# Tuning a minibinder against a YhcG N-terminal domain

Our starting design is a helical minibinder of 74 residues, modelled with its first two helices resting against a YhcG N-terminal domain-containing protein from Chitinophagaceae.

Target: MNTTEVINIDKLVYSIQQTNQYFINQAQKQVNIALTLRNWLIGFYILEYEQNGEDRAVYGQRLYKEIAVKLKKSGVTSIRERHLYLCKDFYKTYPHMSLTTSVKSYLVDLQSVAFCGHCPQNQKVPNFKELRRAFRQLLISC

Starting binder: DEEMDMIKQMAYEMMAKNKKNLSTDMVEEHLDLFGIDPEDFLKFLEEKIKNGEDSPDVRMAKKKVKAYIKELAQ

Structure prediction before any mutation:
């Protein structure tokens, strides 16, 4: 017996609606994960600078305002002083953020760009301790 | 899924940590930090209460998030 389903406009609309909802949800998830990771790394960078920055004494209490000013000059207007404080608070609250498949993918990509000249071709997915060390080296090198 | 629930849980825990200073502006900043939709976050908090995680901190966060959503509707 031929089991070919009849295609009508209602089935078409339903399939489009379900497909749309699925991909909008996936896009939102990726945005959430990316922003979470970005802001965690910003917090890590700030903490590293406050502890090890060669010129850290120059800025003192003005550090976050000065970061925001310099970011604005470079075209980044959405990361303001209060956002930077929250990023630092976020990292300090979760310095051992769990490695998920999505987090590992982003961190591997960043590591490849930052360390491409010396990275092994078949590198293992690093743990959080290795990633923090790698990001410290990136921050120092810049 | 579990990654999204982890992200919402972290946003909640930071809000609870900063409860003394949790204005609607700070609710916005916390949700923006993670890209979380306010209505989805409210549902997350309501589900916590339904599942037995009914604490003063959860109820405070729910109240503040409802106020922020009401402010957005204006």
């Amino acid at each position: 017996m031929n089991t070919t389903e009849v295609i009508n406009i209602d089935k078409l609309v339903y399939s489009i609606q379900q497909t749309n909802q699925y991909f909008i949800n996936q896009a939102q998830k990726q945005v959430n994960i990316a922003l979470t990771l970005r802001n965690w790394l910003i917090g890590f960078y700030i903490l590293e600078y406050e502890q090890n920055g060669e010129d850290r004494a120059v800025y003192g209490q003005r550090l976050y305002k000065e970061i925001a000013v310099k970011l604005k000059k470079s075209g980044v207007t959405s990361i303001r002083e209060r956002h930077l404080y929250l990023c630092k608070d976020f990292y300090k609250t979760y310095p051992h953020m769990s490695l998920t498949t999505s987090v590992k993918s982003y961190l591997v990509d960043l590591q490849s760009v930052a360390f491409c000249g010396h990275c092994p071709q078949n590198q293992k997915v690093p743990n959080f301790k290795e990633l923090r060390r790698a990001f410290r080296q990136l921050l120092i090198s810049c | 899924d579990e990654e999204m629930d982890m992200i919402k849980q972290m946003a909640y825990e930071m809000m609870a940590k900063n409860k003394k200073n949790l204005s609607t502006d700070m609710v916005e900043e916390h949700l923006d930090l993670f890209g979380i939709d306010p209505e989805d976050f409210l549902k997350f908090l309501e589900e916590k209460i339904k599942n037995g995680e009914d604490s003063p901190d959860v109820r405070m966060a729910k109240k503040k998030v409802k106020a922020y959503i009401k402010e957005l509707a204006q």

The binder's first helix runs from the target's K29, past N32 and I33, to D89, F90 and Y94. Its second helix meets the target's T36, N39, R82, L86 and F90. Structures and outcomes alike come from a prediction model, and nothing here is measured.

Each step makes several swaps in the template, meaning the best design so far.

## K17I+E29K+F34M

True or false: K17I+E29K+F34M would boost predicted affinity? False; it drops sharply, and the model cannot place the binder reliably. The swaps remove the charge that pairs with target D89, put a positive charge beside target R82, and take an aromatic ring away from target T36 and F90. Any of these could contribute.

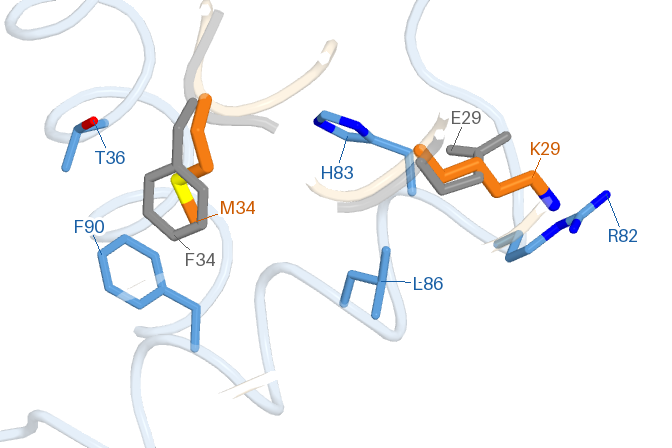
F34M and E29K, laid onto the earlier pose near target T36, R82, L86 and F90, with old side chains gray, new ones orange and target residues blue. In every panel, a dashed line is a polar contact in that particular model; only those that persist from model to model count as bonds in the text.

## D1N+I7V+L33T

What happens to predicted affinity with D1N+I7V+L33T? It falls steeply, leaving no dependable pose. In the template, D1 forms a salt bridge with target K29, I7 lies against target N32 and I33, and L33 against target N39 and L86. Neutralizing the charge while shrinking both hydrophobic side chains plausibly gives up too much.

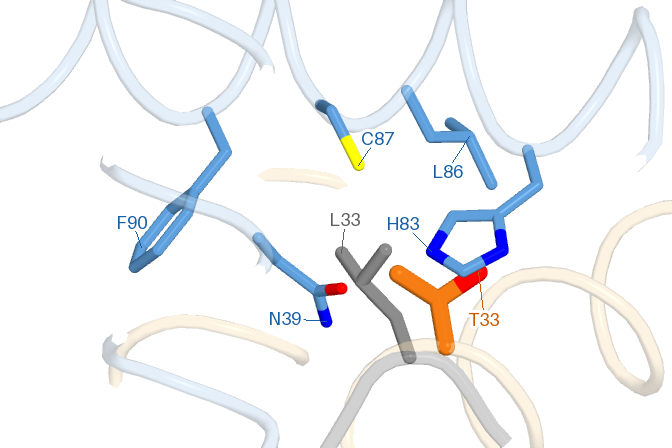
L33T beside target N39, L86 and F90.

## E29M+F34L

Which direction does predicted affinity move with E29M+F34L? Downward. The binder's M29 still touches target R82, but trades L86 for H83 and has no charge to offer the arginine. Its L34 keeps target T36 and F90 and adds a backbone hydrogen bond to N32. Perhaps leucine fills the space less well than a ring.

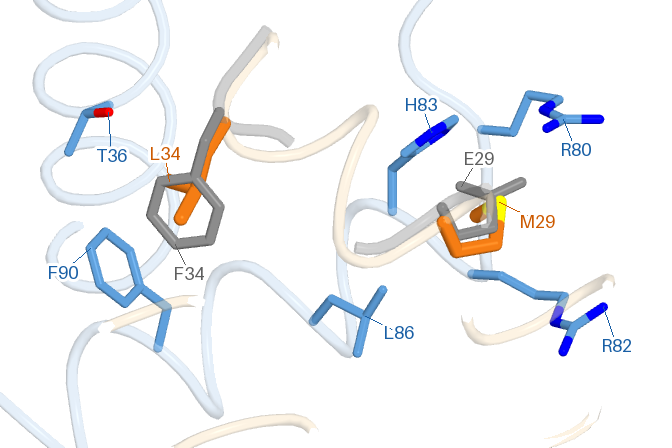
F34L and E29M near target T36, R82, H83 and F90.

## M14V+D25E+I36H

What's the predicted effect of M14V+D25E+I36H on binding? Neutral. The longer E25 reaches target R82 for a salt bridge, and H36 hydrogen-bonds to target N32. But V14 trades target D89 for T93, and the binder's K17 and N18 lose their bonds to D89. Gains and losses seem to cancel, so the template stays.

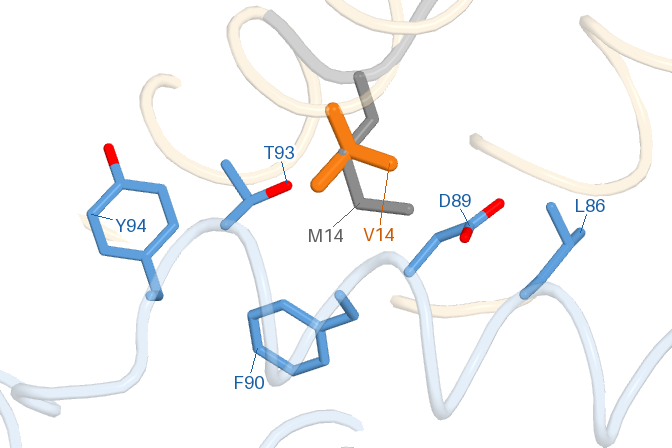
M14V beside target D89, F90 and T93.

## E3D+S23N+A61V+K64I

True or false: E3D+S23N+A61V+K64I would raise predicted affinity? False; it stays about level. The shorter D3 gives up the salt bridge to target K29 and hydrogen-bonds to target T100, including its backbone. The other swapped positions make no lasting contact, and the binder's N18 loses its bond to target D89. We keep the template.

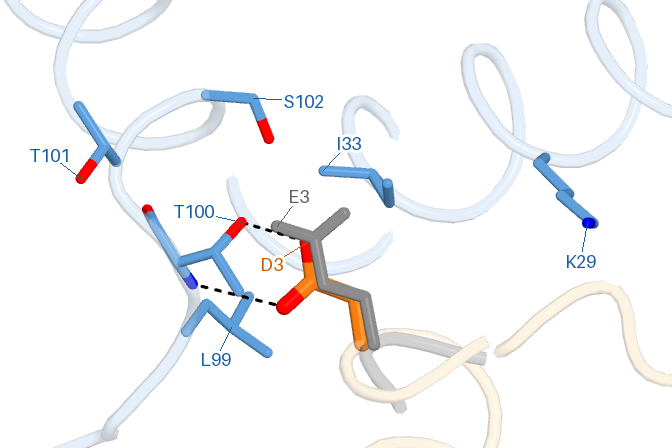
E3D near target K29, I33 and T100.

## I7V+L33M

What happens to predicted affinity when I7V+L33M goes in? It falls. The binder's M33 keeps the leucine's contacts and also reaches target F90. Its V7, however, loses target N32 and I33 and only grazes T36. That lost packing is the likelier cause, though the swaps are not separated.

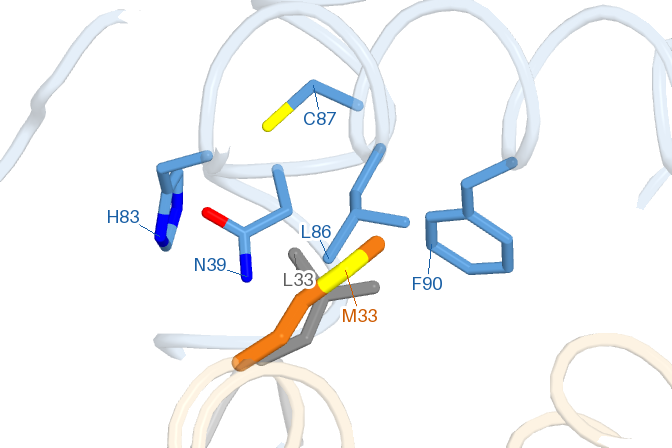
L33M beside target N39, L86 and F90.

## I7N+E29Y

Which way does predicted affinity go with I7N+E29Y? Far downward, and the pose becomes uncertain. Asparagine puts a polar group where isoleucine covers target I33, while tyrosine puts a bulky, neutral ring where an acid faces target R82. Either could be a poor match.

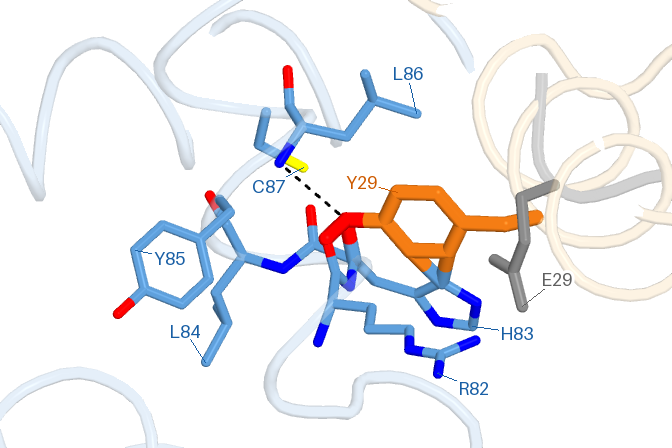
E29Y near target R82, H83 and L86.

## E3N+I7M+E13L

How is E3N+I7M+E13L predicted to affect binding? Negatively. N3 loses target K29 and T100, and L13 touches target Y94 without the glutamate's hydrogen bond. M7 keeps the isoleucine's partners and adds target T36, but the binder's M4 leaves target N32. A looser hold at the start of the helix may explain the decline.

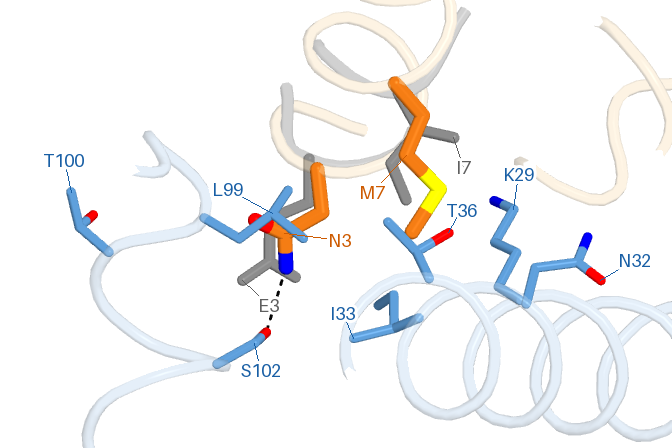
E3N and I7M near target K29, N32, I33 and T100.

## E3D+S23N

True or false: E3D+S23N would boost predicted affinity? True, and this becomes the template. D3 again exchanges target K29 for hydrogen bonds to T100, and here it also touches L99. A short carboxylate seems well suited to that target loop, though N23, which makes no lasting contact, may share the credit. Adding A61V+K64I erases this gain, as we saw, for reasons their lack of contacts leaves unclear.

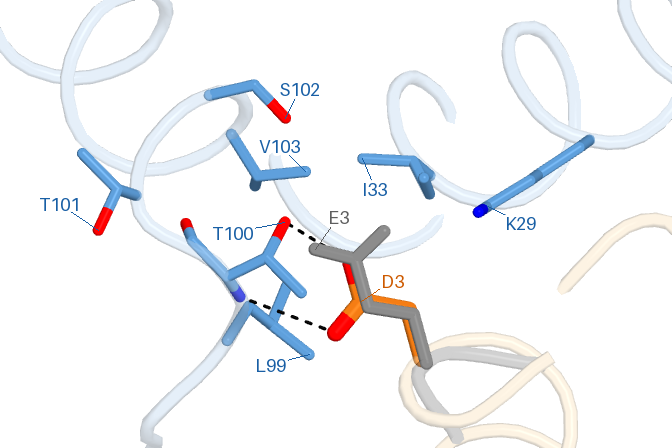
E3D near target K29, L99 and T100.

## M14Y+L33P+F34W+I36L

What becomes of predicted affinity with M14Y+L33P+F34W+I36L? It plunges, with no trustworthy pose. The template's M14, L33 and F34 all touch target F90, whereas I36 only brushes target N32. Larger rings may crowd the F90 patch, and proline, lacking a backbone NH, may distort the second helix.

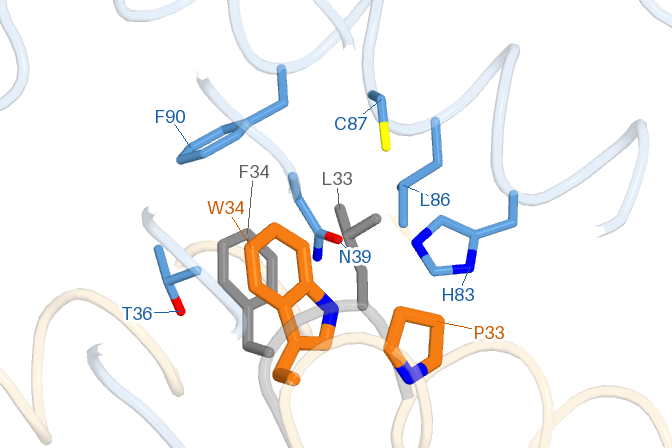
L33P and F34W near target T36, N39, L86 and F90.

## D1K+D3S+N18H+L33I

Where does predicted affinity move with D1K+D3S+N18H+L33I? Sharply downward. K1 is as marginal a contact as the template's D1, and H18 keeps the bond to target D89. But S3 loses the hydrogen bonds to target T100, the binder's I33 shifts from target F90 toward H83, and its I7 leaves target N32. Both ends of the interface appear to loosen.

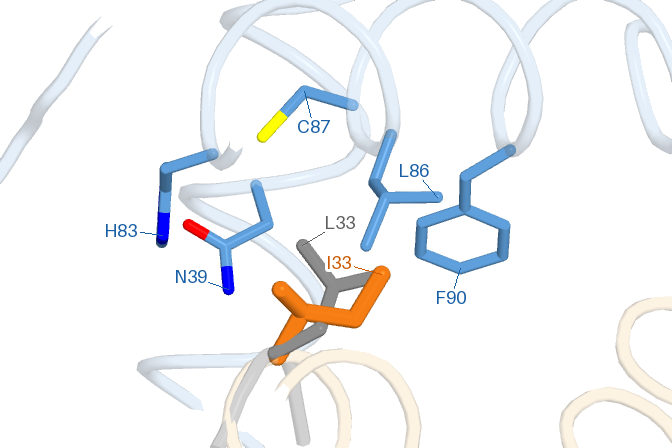
L33I near target N39, H83, L86 and F90.

## Q9N+E13D+N18K+I36L

What's the predicted effect of Q9N+E13D+N18K+I36L on binding? Positive, so all four swaps carry forward. D13 keeps the hydrogen bond and packing with target Y94, N9 and L36 remain peripheral, and K18 loses the hydrogen bond to target D89. Elsewhere, the binder's E29 picks up target L86 as D3 leaves L99. Lysine near an acid may help, but these contacts do not explain the gain.

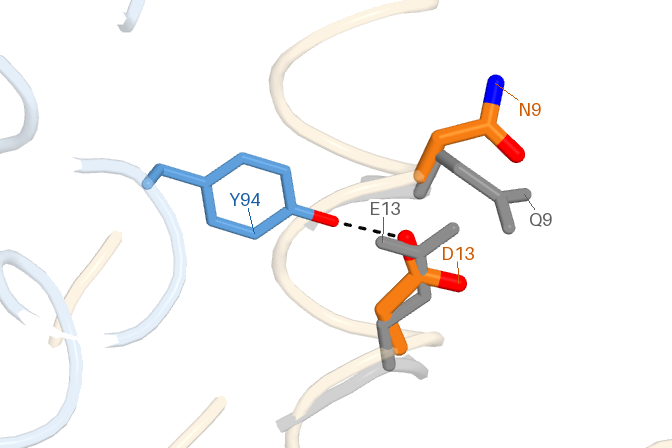
E13D and Q9N beside target Y94.

## I7F+K18E+L33V

True or false: I7F+K18E+L33V would strengthen predicted binding? False; it weakens greatly. F7 loses target N32, V33 falls short of target F90, and E18 loses touch with target D89, whose charge it now shares. The binder's D3 also drops its bond to the target T100 backbone. New packing by the binder's M14 and H30 apparently cannot compensate.

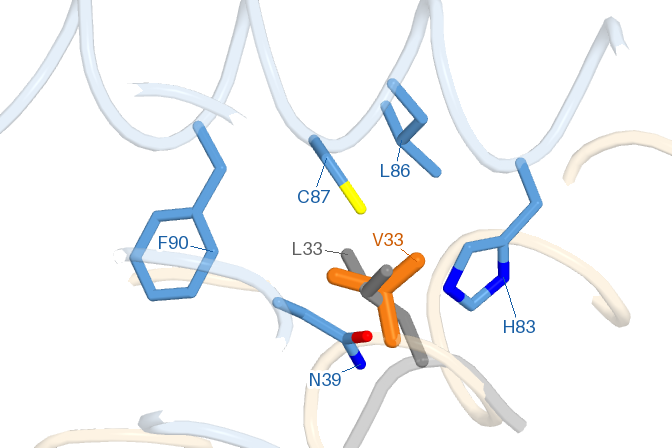
L33V beside target N39, L86 and F90.

## K8G+D13V+A67L

What happens to predicted affinity with K8G+D13V+A67L? It rises, giving us a new template. V13 lies against target Y94 without a hydrogen bond, so that bond seems dispensable. G8 and L67 make no lasting contact. The binder's M14 and H30 now reach target L86 as E29 leaves it, and D3 regains target L99. A slight reseating may be responsible, but no single swap can claim it.

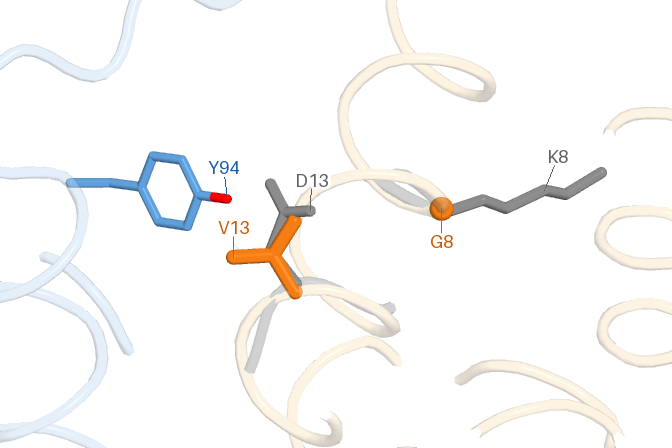
D13V and K8G, with target Y94.

## M10Q+E29Q+F34L+L36V

Which direction does predicted affinity take with M10Q+E29Q+F34L+L36V? Steeply downward, with no settled pose. The template's M10 nestles against target F90, Y94 and M97, a greasy site that probably suits glutamine poorly. Q29 cannot keep the salt bridge to target R82, and L34 again removes the ring beside target F90. V36 alters only a glancing contact.

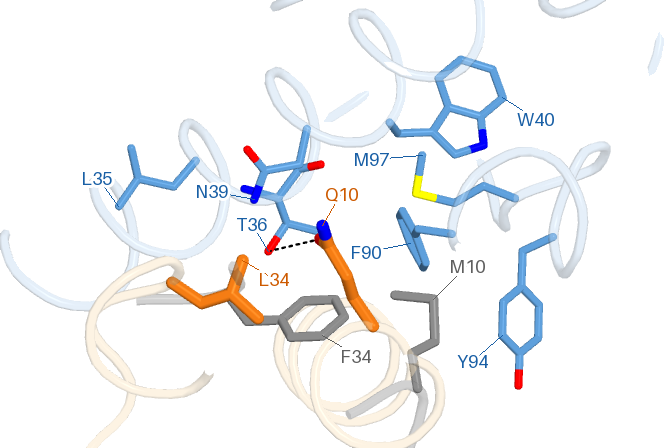
M10Q and F34L near target T36, F90, Y94 and M97.

## D3F+I7T+L36K

What is the predicted effect of D3F+I7T+L36K? Negative, strongly so, and the binder's placement is unreliable. Phenylalanine cannot replace the aspartate's hydrogen bond to the target T100 backbone. Threonine offers target N32, I33 and T36 less nonpolar surface than isoleucine does. K36 sits at the edge, where its role is unclear.

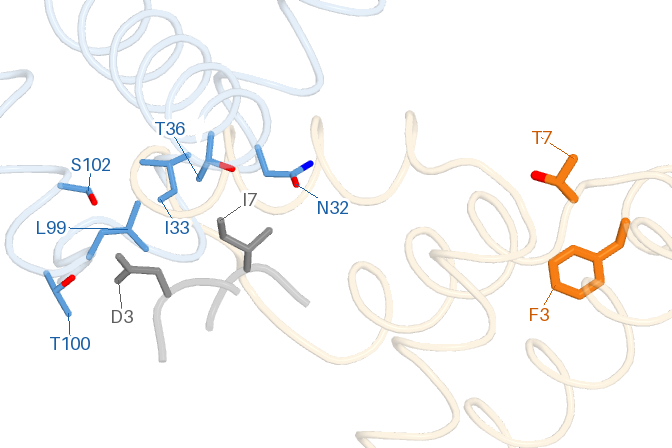
D3F and I7T, laid onto the earlier pose near target N32, I33, L99 and T100.

## D3Y+M26E+E29D+F34S

True or false: D3Y+M26E+E29D+F34S would lift predicted affinity? False; it falls a long way, and no convincing pose emerges. E26 and D29 offer acids to target R82, though the shorter aspartate may not reach. Y3 removes the carboxylate at target T100, and S34 probably leaves a gap beside target T36 and F90.

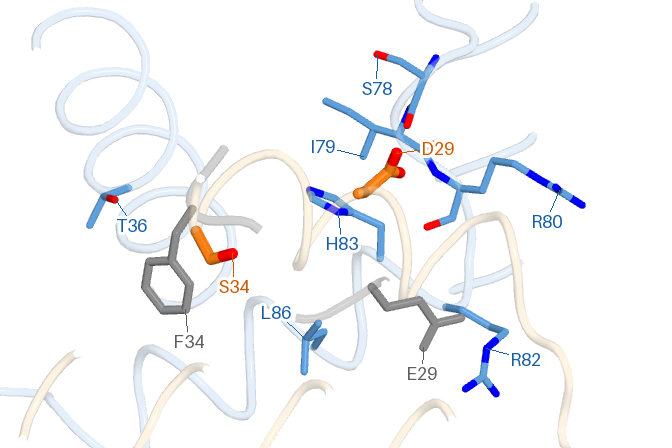
F34S and E29D, laid onto the earlier pose near target T36, R82 and L86.

## What this target wants

The best design comes from the K8G+D13V+A67L step, and its predicted binding is far better than the start's.

Final binder: DEDMDMIGNMAYVMMAKKKKNLNTDMVEEHLDLFGLDPEDFLKFLEEKIKNGEDSPDVRMAKKKVKLYIKELAQ

Relative to the start, it carries E3D+K8G+Q9N+E13V+N18K+S23N+I36L+A67L, and its interface is modelled with confidence.

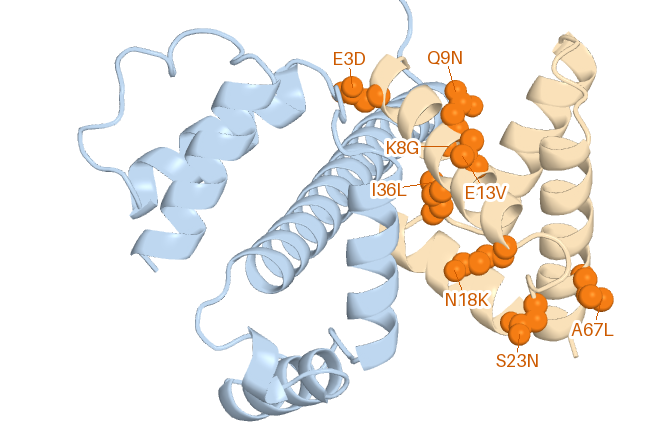
The final complex, with the target pale blue, the binder pale orange and side chains that differ from the start as orange spheres.

The predictions favor keeping the hydrophobic core. The binder's I7 covers target N32, I33 and T36, with M4 alongside. Its M10, M14, L33 and F34 surround target F90, while V13 meets target Y94. Backbone hydrogen bonds from binder positions 33 to 35 fasten this region to target Q28, N32 and N39.

Around the core, they favor matched polar partners: a short acid at binder position 3 for the target T100 backbone, D1 for target K29, E29 for target R82, and lysines at 17 and 18 for target D89, with which both form salt bridges in the final model.

Every variant that replaces the binder's I7, M10, E29, L33 or F34 is predicted to bind less well, as is every one that replaces D3. Because the swaps come in groups, these are patterns rather than individual verdicts. On that evidence, the predictions argue against shrinking, enlarging or adding polarity to the core, and against removing the acids that face target T100 and R82. They leave more freedom at the rim, at binder positions such as 9, 13 and 36.